Minibinder variants against a mycothiol-dependent maleylpyruvate isomerase metal-binding domain-containing protein

Target, from Actinomycetes: MTKSTARPVEAEEFLTALQELSPHALTACPEWNVHDIGAHLAGIYEEVTRHVQAYSAGAPLKSTRGFEEREAPFRELSPAELLRTVDREEDRMRQEIRAVIDEEPDATLWWTGRWMRVDAFLSHLRSECAIHRWDMYGEDDVSMRLLQQFDLFKHAVTNIGAKPLCARGIDKYGAELSGLSARVRTDGLPDLRIDVTDSVPTMDLVDPADEATISGDQAARLLLLWGRSPATPSTRLQGCGSNNDVLRLRRLLSGY

Starting binder, 63 residues: MRDRFTKEERQAVEAPFIAGLLADMQEKDGDNFTVDDFIQFVSQFGDFDPDHIRQVYYDVINQ

The predicted pose of the binder on its target:
């Protein structure tokens, strides 16, 4: 019981990043410095907590607030106050989630366009921490270790899904992407299978088969799925299929 | 767990999301789409009742 409420290593490493890095440092997120990313996480923690508390109380379900509304107050904090707030809000969110799933393991609620399992928020925030740590530090050993975890990849594929993950690519390139059938492979793991039919993307995890379109290590594959390009040269992601299919797949995965 | 909510409760939280997608489609395409085009577009985002999508469309258009 107490073991299941422990802070995940991804959240600990995120807090460490906020302590170690200059608040003004730029990141791989355009227009966000380290302080902005800290405010982003505080905002998510508080917003998830709002939804989970409403569920626990039997109150009407909440609509999700926009980014500016939920993040701007945290951007106004000093770096030290923000760090303390991120620490506190993560702990609060995690305890509220655990309280719900201990009583209702299959609980779901409405979150930003989907009926989402409450337990998936745990994996979602581990992913947010790991990916944004990479945005802050780049490809150091810690970020790569966090990003190589298959359960974070499985969360993205099964709980978030193709429609949100491909939304920007479909919006920008939709007609060009129709008919794409692709596989993203990491040796020893299931393939990510992606298909686009009439501008509708689908994805699932399947046994490896056929030729891969792109192959790479698990951390690189997770970054690709979230619209990032690994900083390390092509040995982390390699085009295996036709040049056209590789290009179309990269355009499809242009960010969430 | 999904059955904890009535159809009306689910539709009440889905409606603002669907209306937001309508605004997005109007910004991108103007009035160059039908309600059936909109239903197809919204259905890409989840398992929505098509009749409810249609209802939201006309509720917004007729404001």
């Amino acid at each position: 019981m107490t073991k299941s409420t422990a802070r995940p290593v991804e959240a600990e490493e995120f807090l460490t990043a906020l302590q170690e890095l200059s608040p003004h440092a730029l990141t791989a997120c355009p227009e966000w410095n380290v302080h902005d990313i800290g405010a982003h996480l505080a905002g998510i923690y508080e917003e998830v907590t709002r939804h989970v508390q409403a569920y626990s109380a039997g109150a009407p379900l909440k609509s999700t607030r926009g980014f500016e509304e939920r993040e701007a107050p945290f951007r106004e904090l000093s770096p030290a106050e923000l760090l303390r707030t991120v620490d506190r809000e993560e702990d609060r969110m995690r305890q509220e989630i655990r309280a719900v799933i201990d009583e209702e393991p299959d609980a779901t609620l409405w979150w930003t366009g989907r009926w989402m399992r409450v337990d998936a928020f745990l994996s979602h925030l581990r992913s947010e921490c790991a990916i944004h740590r990479w945005d802050m530090y780049g490809e150091d050993d810690v970020s790569m270790r966090l990003l190589q975890q298959f359960d974070l990849f499985k969360h993205a594929v099964t709980n978030i899904g193709a429609k949100p993950l491909c939304a920007r690519g479909i919006d920008k390139y939709g007609a060009e992407l129709s008919g794409l059938s692709a596989r993203v492979r990491t040796d020893g793991l299931p393939d990510l299978r992606i298909d686009v039919t009439d501008s509708v993307p689908t994805m699932d995890l399947v046994d490896p088969a056929d030729e891969a379109t792109i192959s790479g290590d698990q951390a690189a594959r997770l970054l690709l799925l979230w619209g990032r390009s690994p900083a390390t040269p092509s040995t982390r992601l390699q085009g295996c299929g036709s040049n056209n299919d590789v290009l179309r797949l990269r355009r499809l995965l242009s960010g969430y | 767990m999904r059955d904890r909510f009535t159809k009306e409760e689910r539709q009440a939280v889905e409606a603002p999301f669907i209306a937001g997608l309508l605004a997005d489609m109007q910004e991108k395409d103007g009035d160059n789409f039908t309600v059936d085009d909109f239903i197809q577009f919204v259905s890409q985002f989840g398992d929505f009742d098509p009749d409810h999508i249609r209802q939201v469309y006309y509720d917004v258009i007729n404001q």

One part of the target site is aromatic and hydrophobic, formed by Tyr55, Leu61, Trp110 and Trp115, with Ser63 and Glu104 nearby. The other is a helix bearing charged Lys163, Arg168 and Asp171 alongside nonpolar Ala167 and Ile170. All structures and outcomes here are computed from models of the interface, not measured. Every edit is to the binder, and each design is built from and compared with the best design so far, initially the starting one.

With Glu14Val/Gly46Gln, predicted affinity falls. Glu14, in the binder's first helix, lies against target Trp110 and hydrogen-bonds to Trp115, while loop residue Gly46 grazes target Lys163. The variant cannot be placed reliably. Valine's side chain cannot hydrogen-bond and glutamine may crowd the loop, so either edit could be responsible.

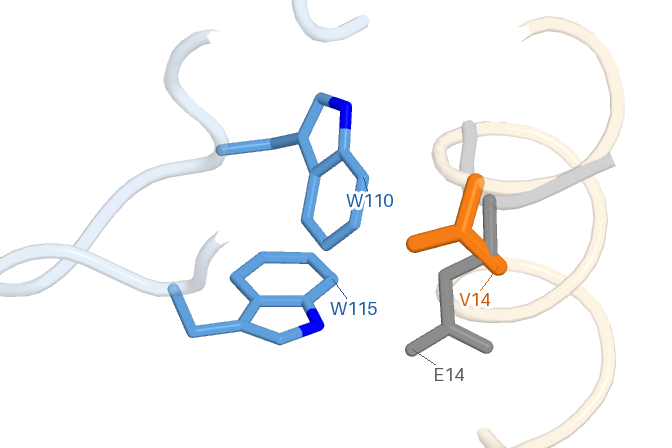
Glu14Val overlaid on the earlier pose, with the old side chain gray, the new one orange, and target Trp110 and Trp115 blue. Each close-up shows one of several predicted models, with close polar atoms joined by dashes; only those that persist from model to model count as bonds in the text.

Phe5Tyr leaves predicted binding about the same and is not kept. In the binder's opening loop, Phe5 rests on target Tyr55, Leu61 and Trp115. Tyrosine loses Trp115, perhaps offset by gains elsewhere, including a salt bridge from binder Asp47 to target Lys163.

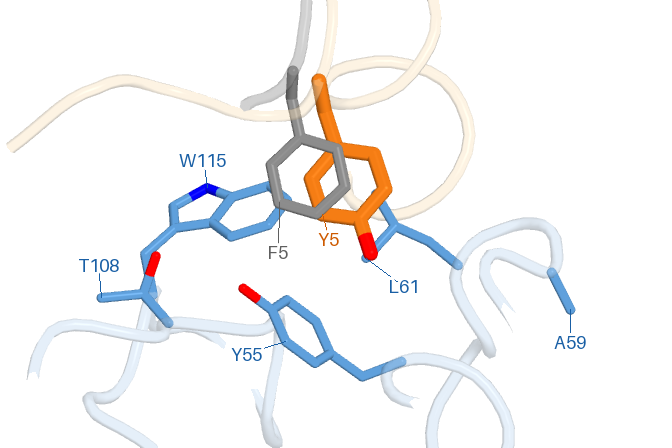
Phe5Tyr among target Tyr55, Leu61 and Trp115.

Arg2Phe/Glu14Tyr makes the modelled interface deteriorate. Both original residues touch target Trp115, and the new rings have no dependable placement. Extra aromatic bulk does not necessarily suit an aromatic patch, though the two effects cannot be separated.

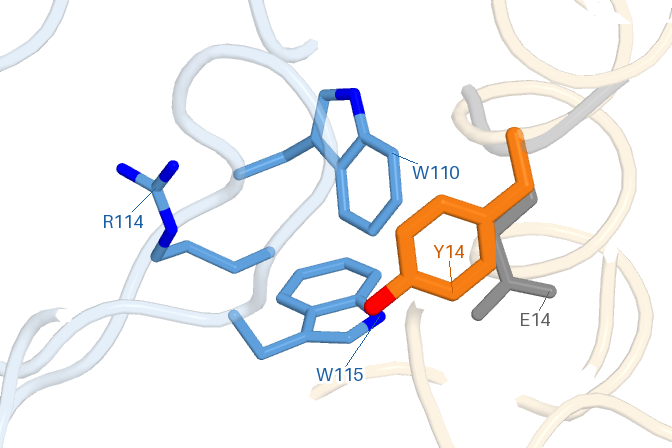
Glu14Tyr overlaid on the earlier pose beside target Trp110, Arg114 and Trp115.

Predicted binding with Arg10Asn is weaker. Arg10, in the first helix, lies against target Trp115. The new geometry is uncertain, but asparagine probably lacks the reach and positive charge that suit arginine to an indole ring.

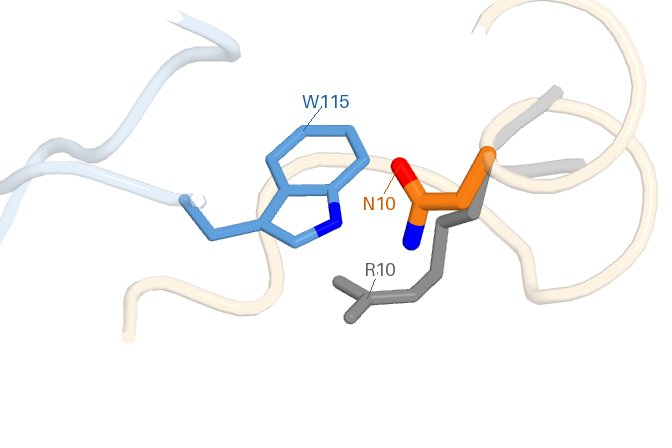
Arg10Asn overlaid on the earlier pose beside target Trp115.

For Arg4Trp, predicted affinity decreases. From the opening loop, Arg4 packs against target Tyr55, hydrogen-bonds to its side chain and backbone, and forms a salt bridge with Glu104. Tryptophan's contacts are unresolved, but a neutral ring is unlikely to reproduce this network.

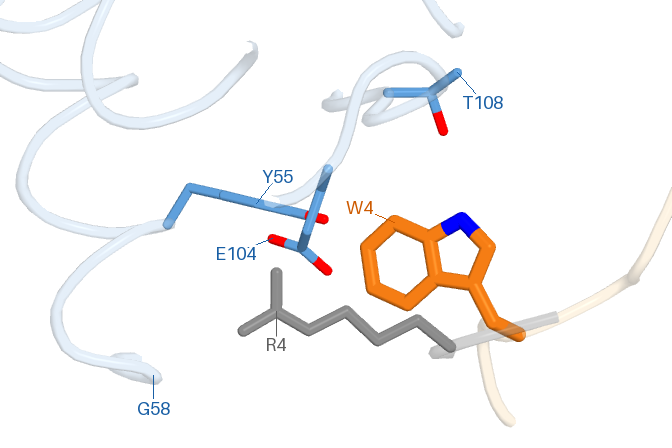
Arg4Trp overlaid on the earlier pose near target Tyr55 and Glu104.

Arg2Asp/Val13Ile leaves predicted affinity essentially level and is not carried forward. Val13, in the first helix, nestles among target Leu61, Trp110 and Trp115. No trustworthy pose emerges, but the tolerated charge reversal suggests that Arg2's contact with target Trp115 matters little, unless the edits offset each other.

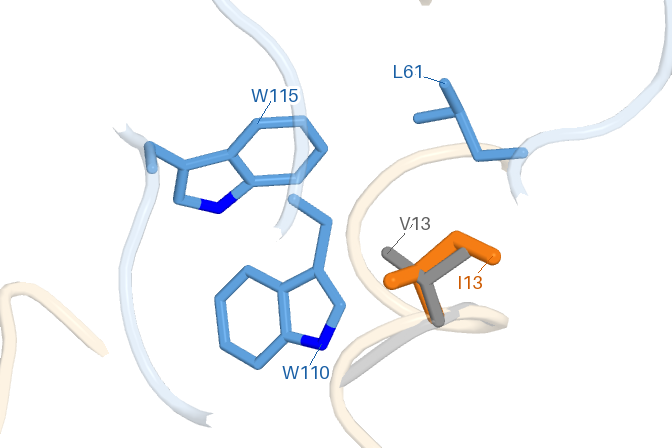
Val13Ile overlaid on the earlier pose among target Leu61, Trp110 and Trp115.

With Val13Ile/Gln44Phe, the modelled interface deteriorates. Gln44, in the second helix, touches target Val200, and its backbone hydrogen-bonds to Lys163. Neither replacement is placed with confidence. Isoleucine is tolerated in the preceding design, which casts suspicion on phenylalanine without isolating it.

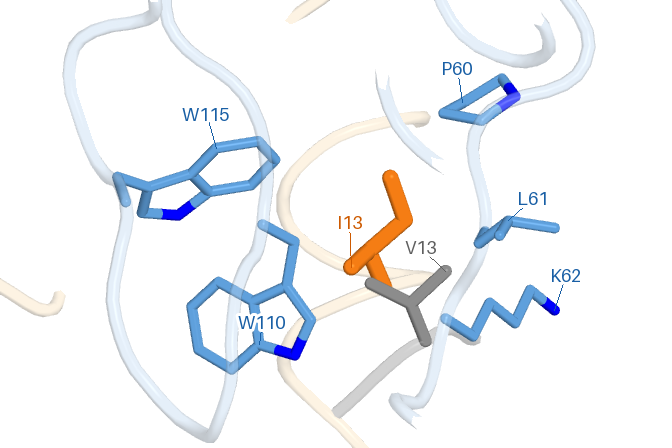
Val13Ile near target Leu61, Lys62, Trp110 and Trp115.

Phe5Met weakens predicted binding. Methionine is still hydrophobic, but whether it reaches target Tyr55 and Leu61 is unclear. Since tyrosine is tolerated here, a flat ring seems to fit better than a flexible chain.

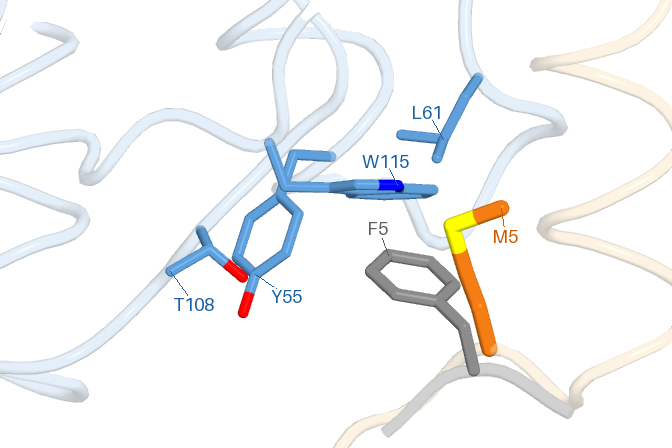
Phe5Met overlaid on the earlier pose among target Tyr55, Leu61 and Trp115.

After Arg4Ala/Glu14Lys, predicted affinity falls. Alanine cannot make arginine's bonds to target Tyr55 and Glu104, and lysine cannot accept a hydrogen bond from target Trp115 as glutamate can. Either loss is a plausible cause, although the pose is in doubt.

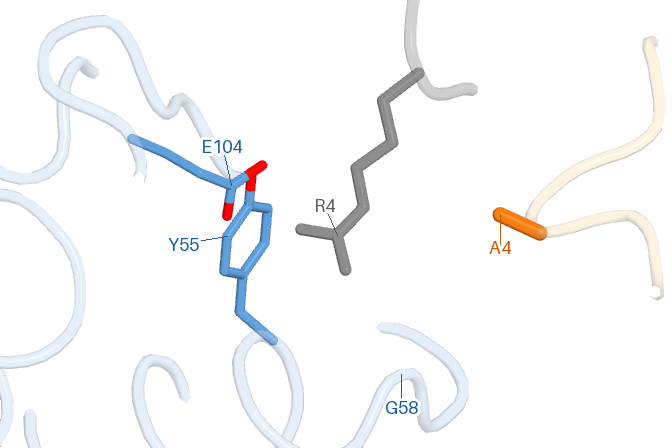
Arg4Ala overlaid on the earlier pose near target Tyr55, Gly58 and Glu104.

Arg4Trp/Phe45Tyr also gives weaker predicted binding. Phe45, in the second helix, only brushes target Gly113 and Lys163, and the new contacts are unknown. Arg4Trp is unfavorable alone, so this says little about the added hydroxyl.

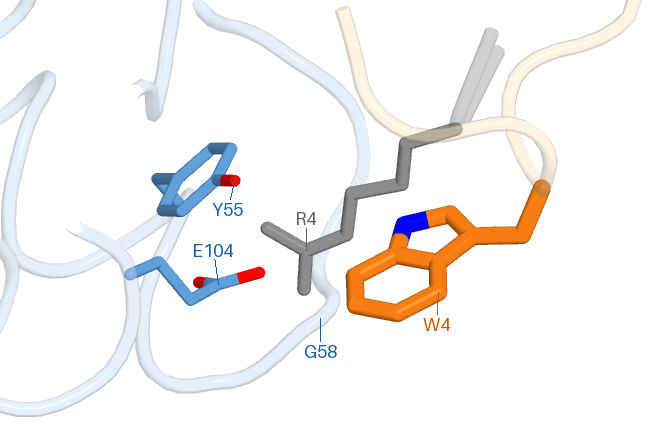
Arg4Trp overlaid on the earlier pose beside target Tyr55, Gly58 and Glu104.

With Arg2Ala/Glu14Asp, predicted affinity holds roughly steady. Ala2 keeps little contact with target Trp115. The shorter acid at position 14 trades its bond to Trp115 for hydrogen bonds to target Trp110 and the Gly113 backbone. The binder shifts, and its Val13 leaves both tryptophans for target Lys62 and Ser63. Gains and losses apparently cancel, and the edits are not kept.

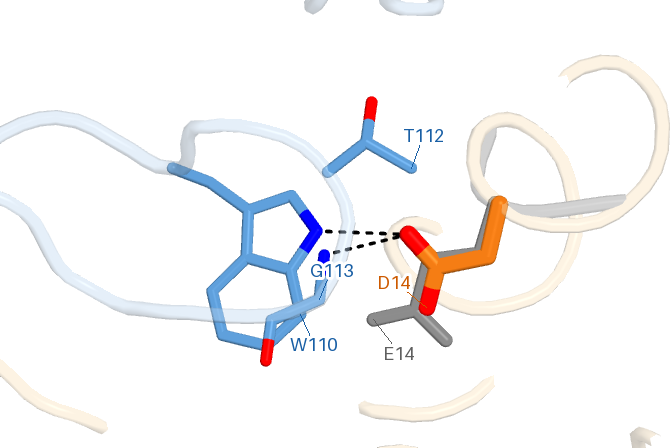
Glu14Asp near target Trp110, Thr112 and Gly113, with the old binder overlaid on the new pose.

Met1Arg/Phe5Asn decreases predicted affinity. Met1 originally touches target Asp106, and neither new residue can be located reliably. Swapping the Phe5 ring for a small polar amide probably costs hydrophobic packing, though Met1Arg may contribute.

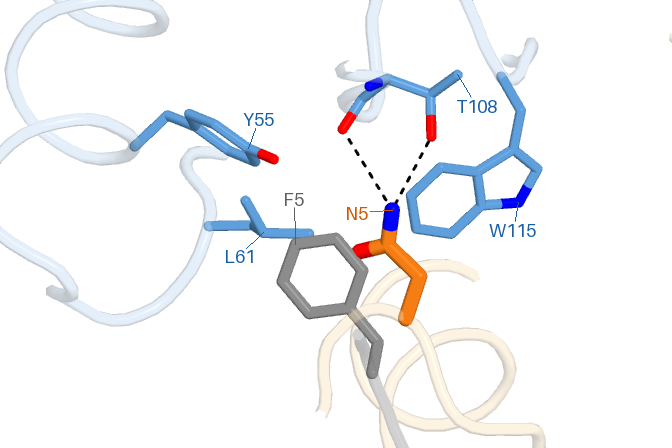
Phe5Asn among target Tyr55, Leu61 and Trp115.

With Arg2Asn/Phe17Tyr, the modelled interface improves. Asn2 gives up target Trp115 and hydrogen-bonds to Tyr55 and the Thr108 backbone, a role suited to a short amide. Tyr17, in the first helix, preserves phenylalanine's packing against target Trp110 and Gly113, and binder Asp47 gains a salt bridge to target Lys163. Neither edit can be credited alone, and both enter the best design so far.

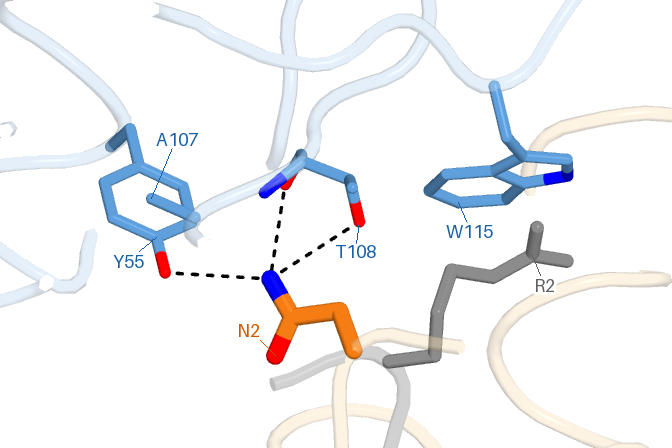
Arg2Asn near target Tyr55, Thr108 and Trp115.

On that background, Arg10Val makes predicted affinity fall sharply. Arginine's contact with target Trp115 gives way to an uncertain arrangement. As with asparagine, a short neutral side chain seems unable to replace it.

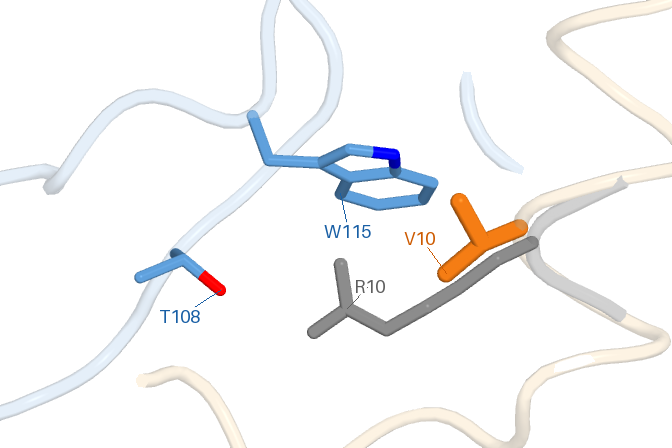
Arg10Val overlaid on the earlier pose near target Thr108 and Trp115.

Gln44Tyr strengthens predicted binding and is carried forward. In the parent design, Gln44 only skims target Lys163, Ile170 and Ser199. Tyrosine lies along the target helix against Ala167, Ile170 and Asp171, while binder Pro16 and Phe41 gain contacts with target Ser63 and Asp171, respectively. A ring with a polar tip may suit this mixed surface. The earlier phenylalanine comes with another edit and a different background, so the hydroxyl's role remains unproven.

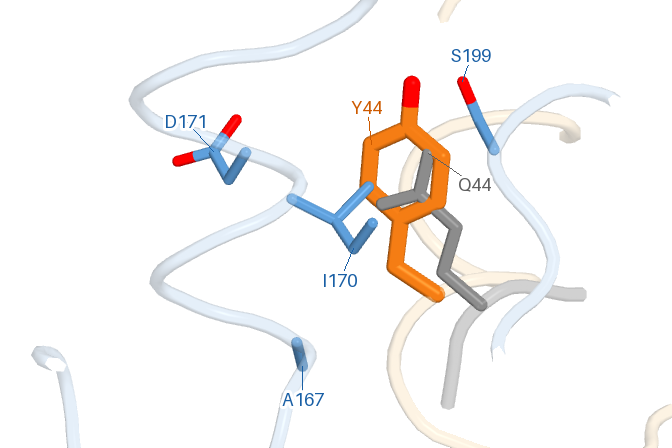
Gln44Tyr beside target Ala167, Ile170 and Asp171.

With Asp24Glu/Lys28Arg, predicted affinity rises. Beforehand, these first-helix positions contribute little: Asp24 has no stable partner, and Lys28 hardly reaches target Asp171, its salt-bridge partner in the starting design. Now Glu24 forms a salt bridge with target Arg168, and Arg28 with Asp171. The charges are unchanged, so added reach is a likely explanation. The edits are kept as a pair.

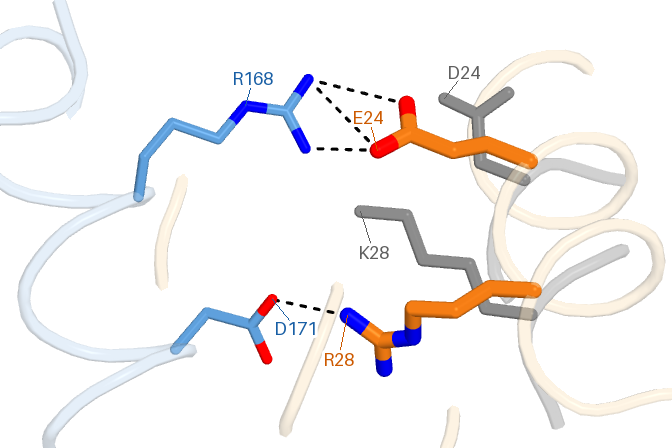
Asp24Glu and Lys28Arg with target Arg168 and Asp171.

Pro16Leu/Arg28Lys makes predicted binding far weaker. In the first helix, leucine retains little of proline's packing against target Ser63, and lysine loses the bridge to Asp171. Binder Val13 also loses a backbone hydrogen bond to target Trp110, although Asn2 regains its bond to target Tyr55. Loosening both parts of the site at once may explain the large drop.

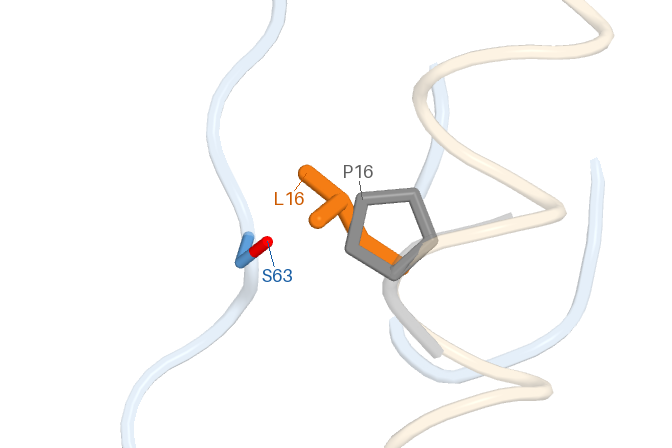
Pro16Leu beside target Ser63, with the old binder overlaid on the new pose.

The best design overall carries Arg2Asn/Phe17Tyr/Asp24Glu/Lys28Arg/Gln44Tyr. Its interface is modelled with confidence, and its predicted binding is far stronger than the starting design's.

Final binder: MNDRFTKEERQAVEAPYIAGLLAEMQERDGDNFTVDDFIQFVSYFGDFDPDHIRQVYYDVINQ

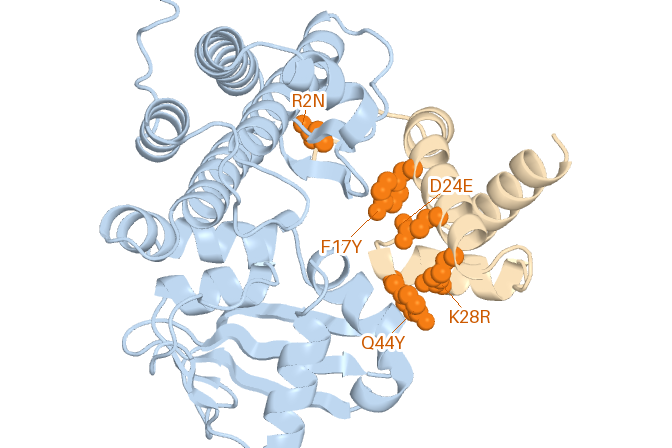
The final complex, with the target pale blue, the binder pale orange and the side chains that differ from the start as orange spheres.

The predictions favor a binder that engages both parts of the site. At the aromatic patch, they favor arginine at binder position 4 for target Tyr55 and Glu104, an aromatic ring at 5 for Tyr55 and Leu61, and arginine at 10 for Trp115. A branched hydrophobic residue at 13, an acid at 14 and a ring at 17 cover the target tryptophans, with Pro16 against target Ser63. Position 2 appears more permissive, and Asn2 is not a steady contact in the final model.

Along the target helix, the predictions favor long charged side chains, with binder Glu24 facing Arg168 and binder Arg28 facing Asp171. Binder Tyr44 covers target Ala167 and Ile170, while Asp47 and nearby binder backbone hold target Lys163. The changes to avoid are shortening Arg10, replacing Arg4 and removing the ring at 5. On the less certain evidence of paired edits, the predictions also disfavor losing the acid at 14 or giving up Pro16 and Arg28 together.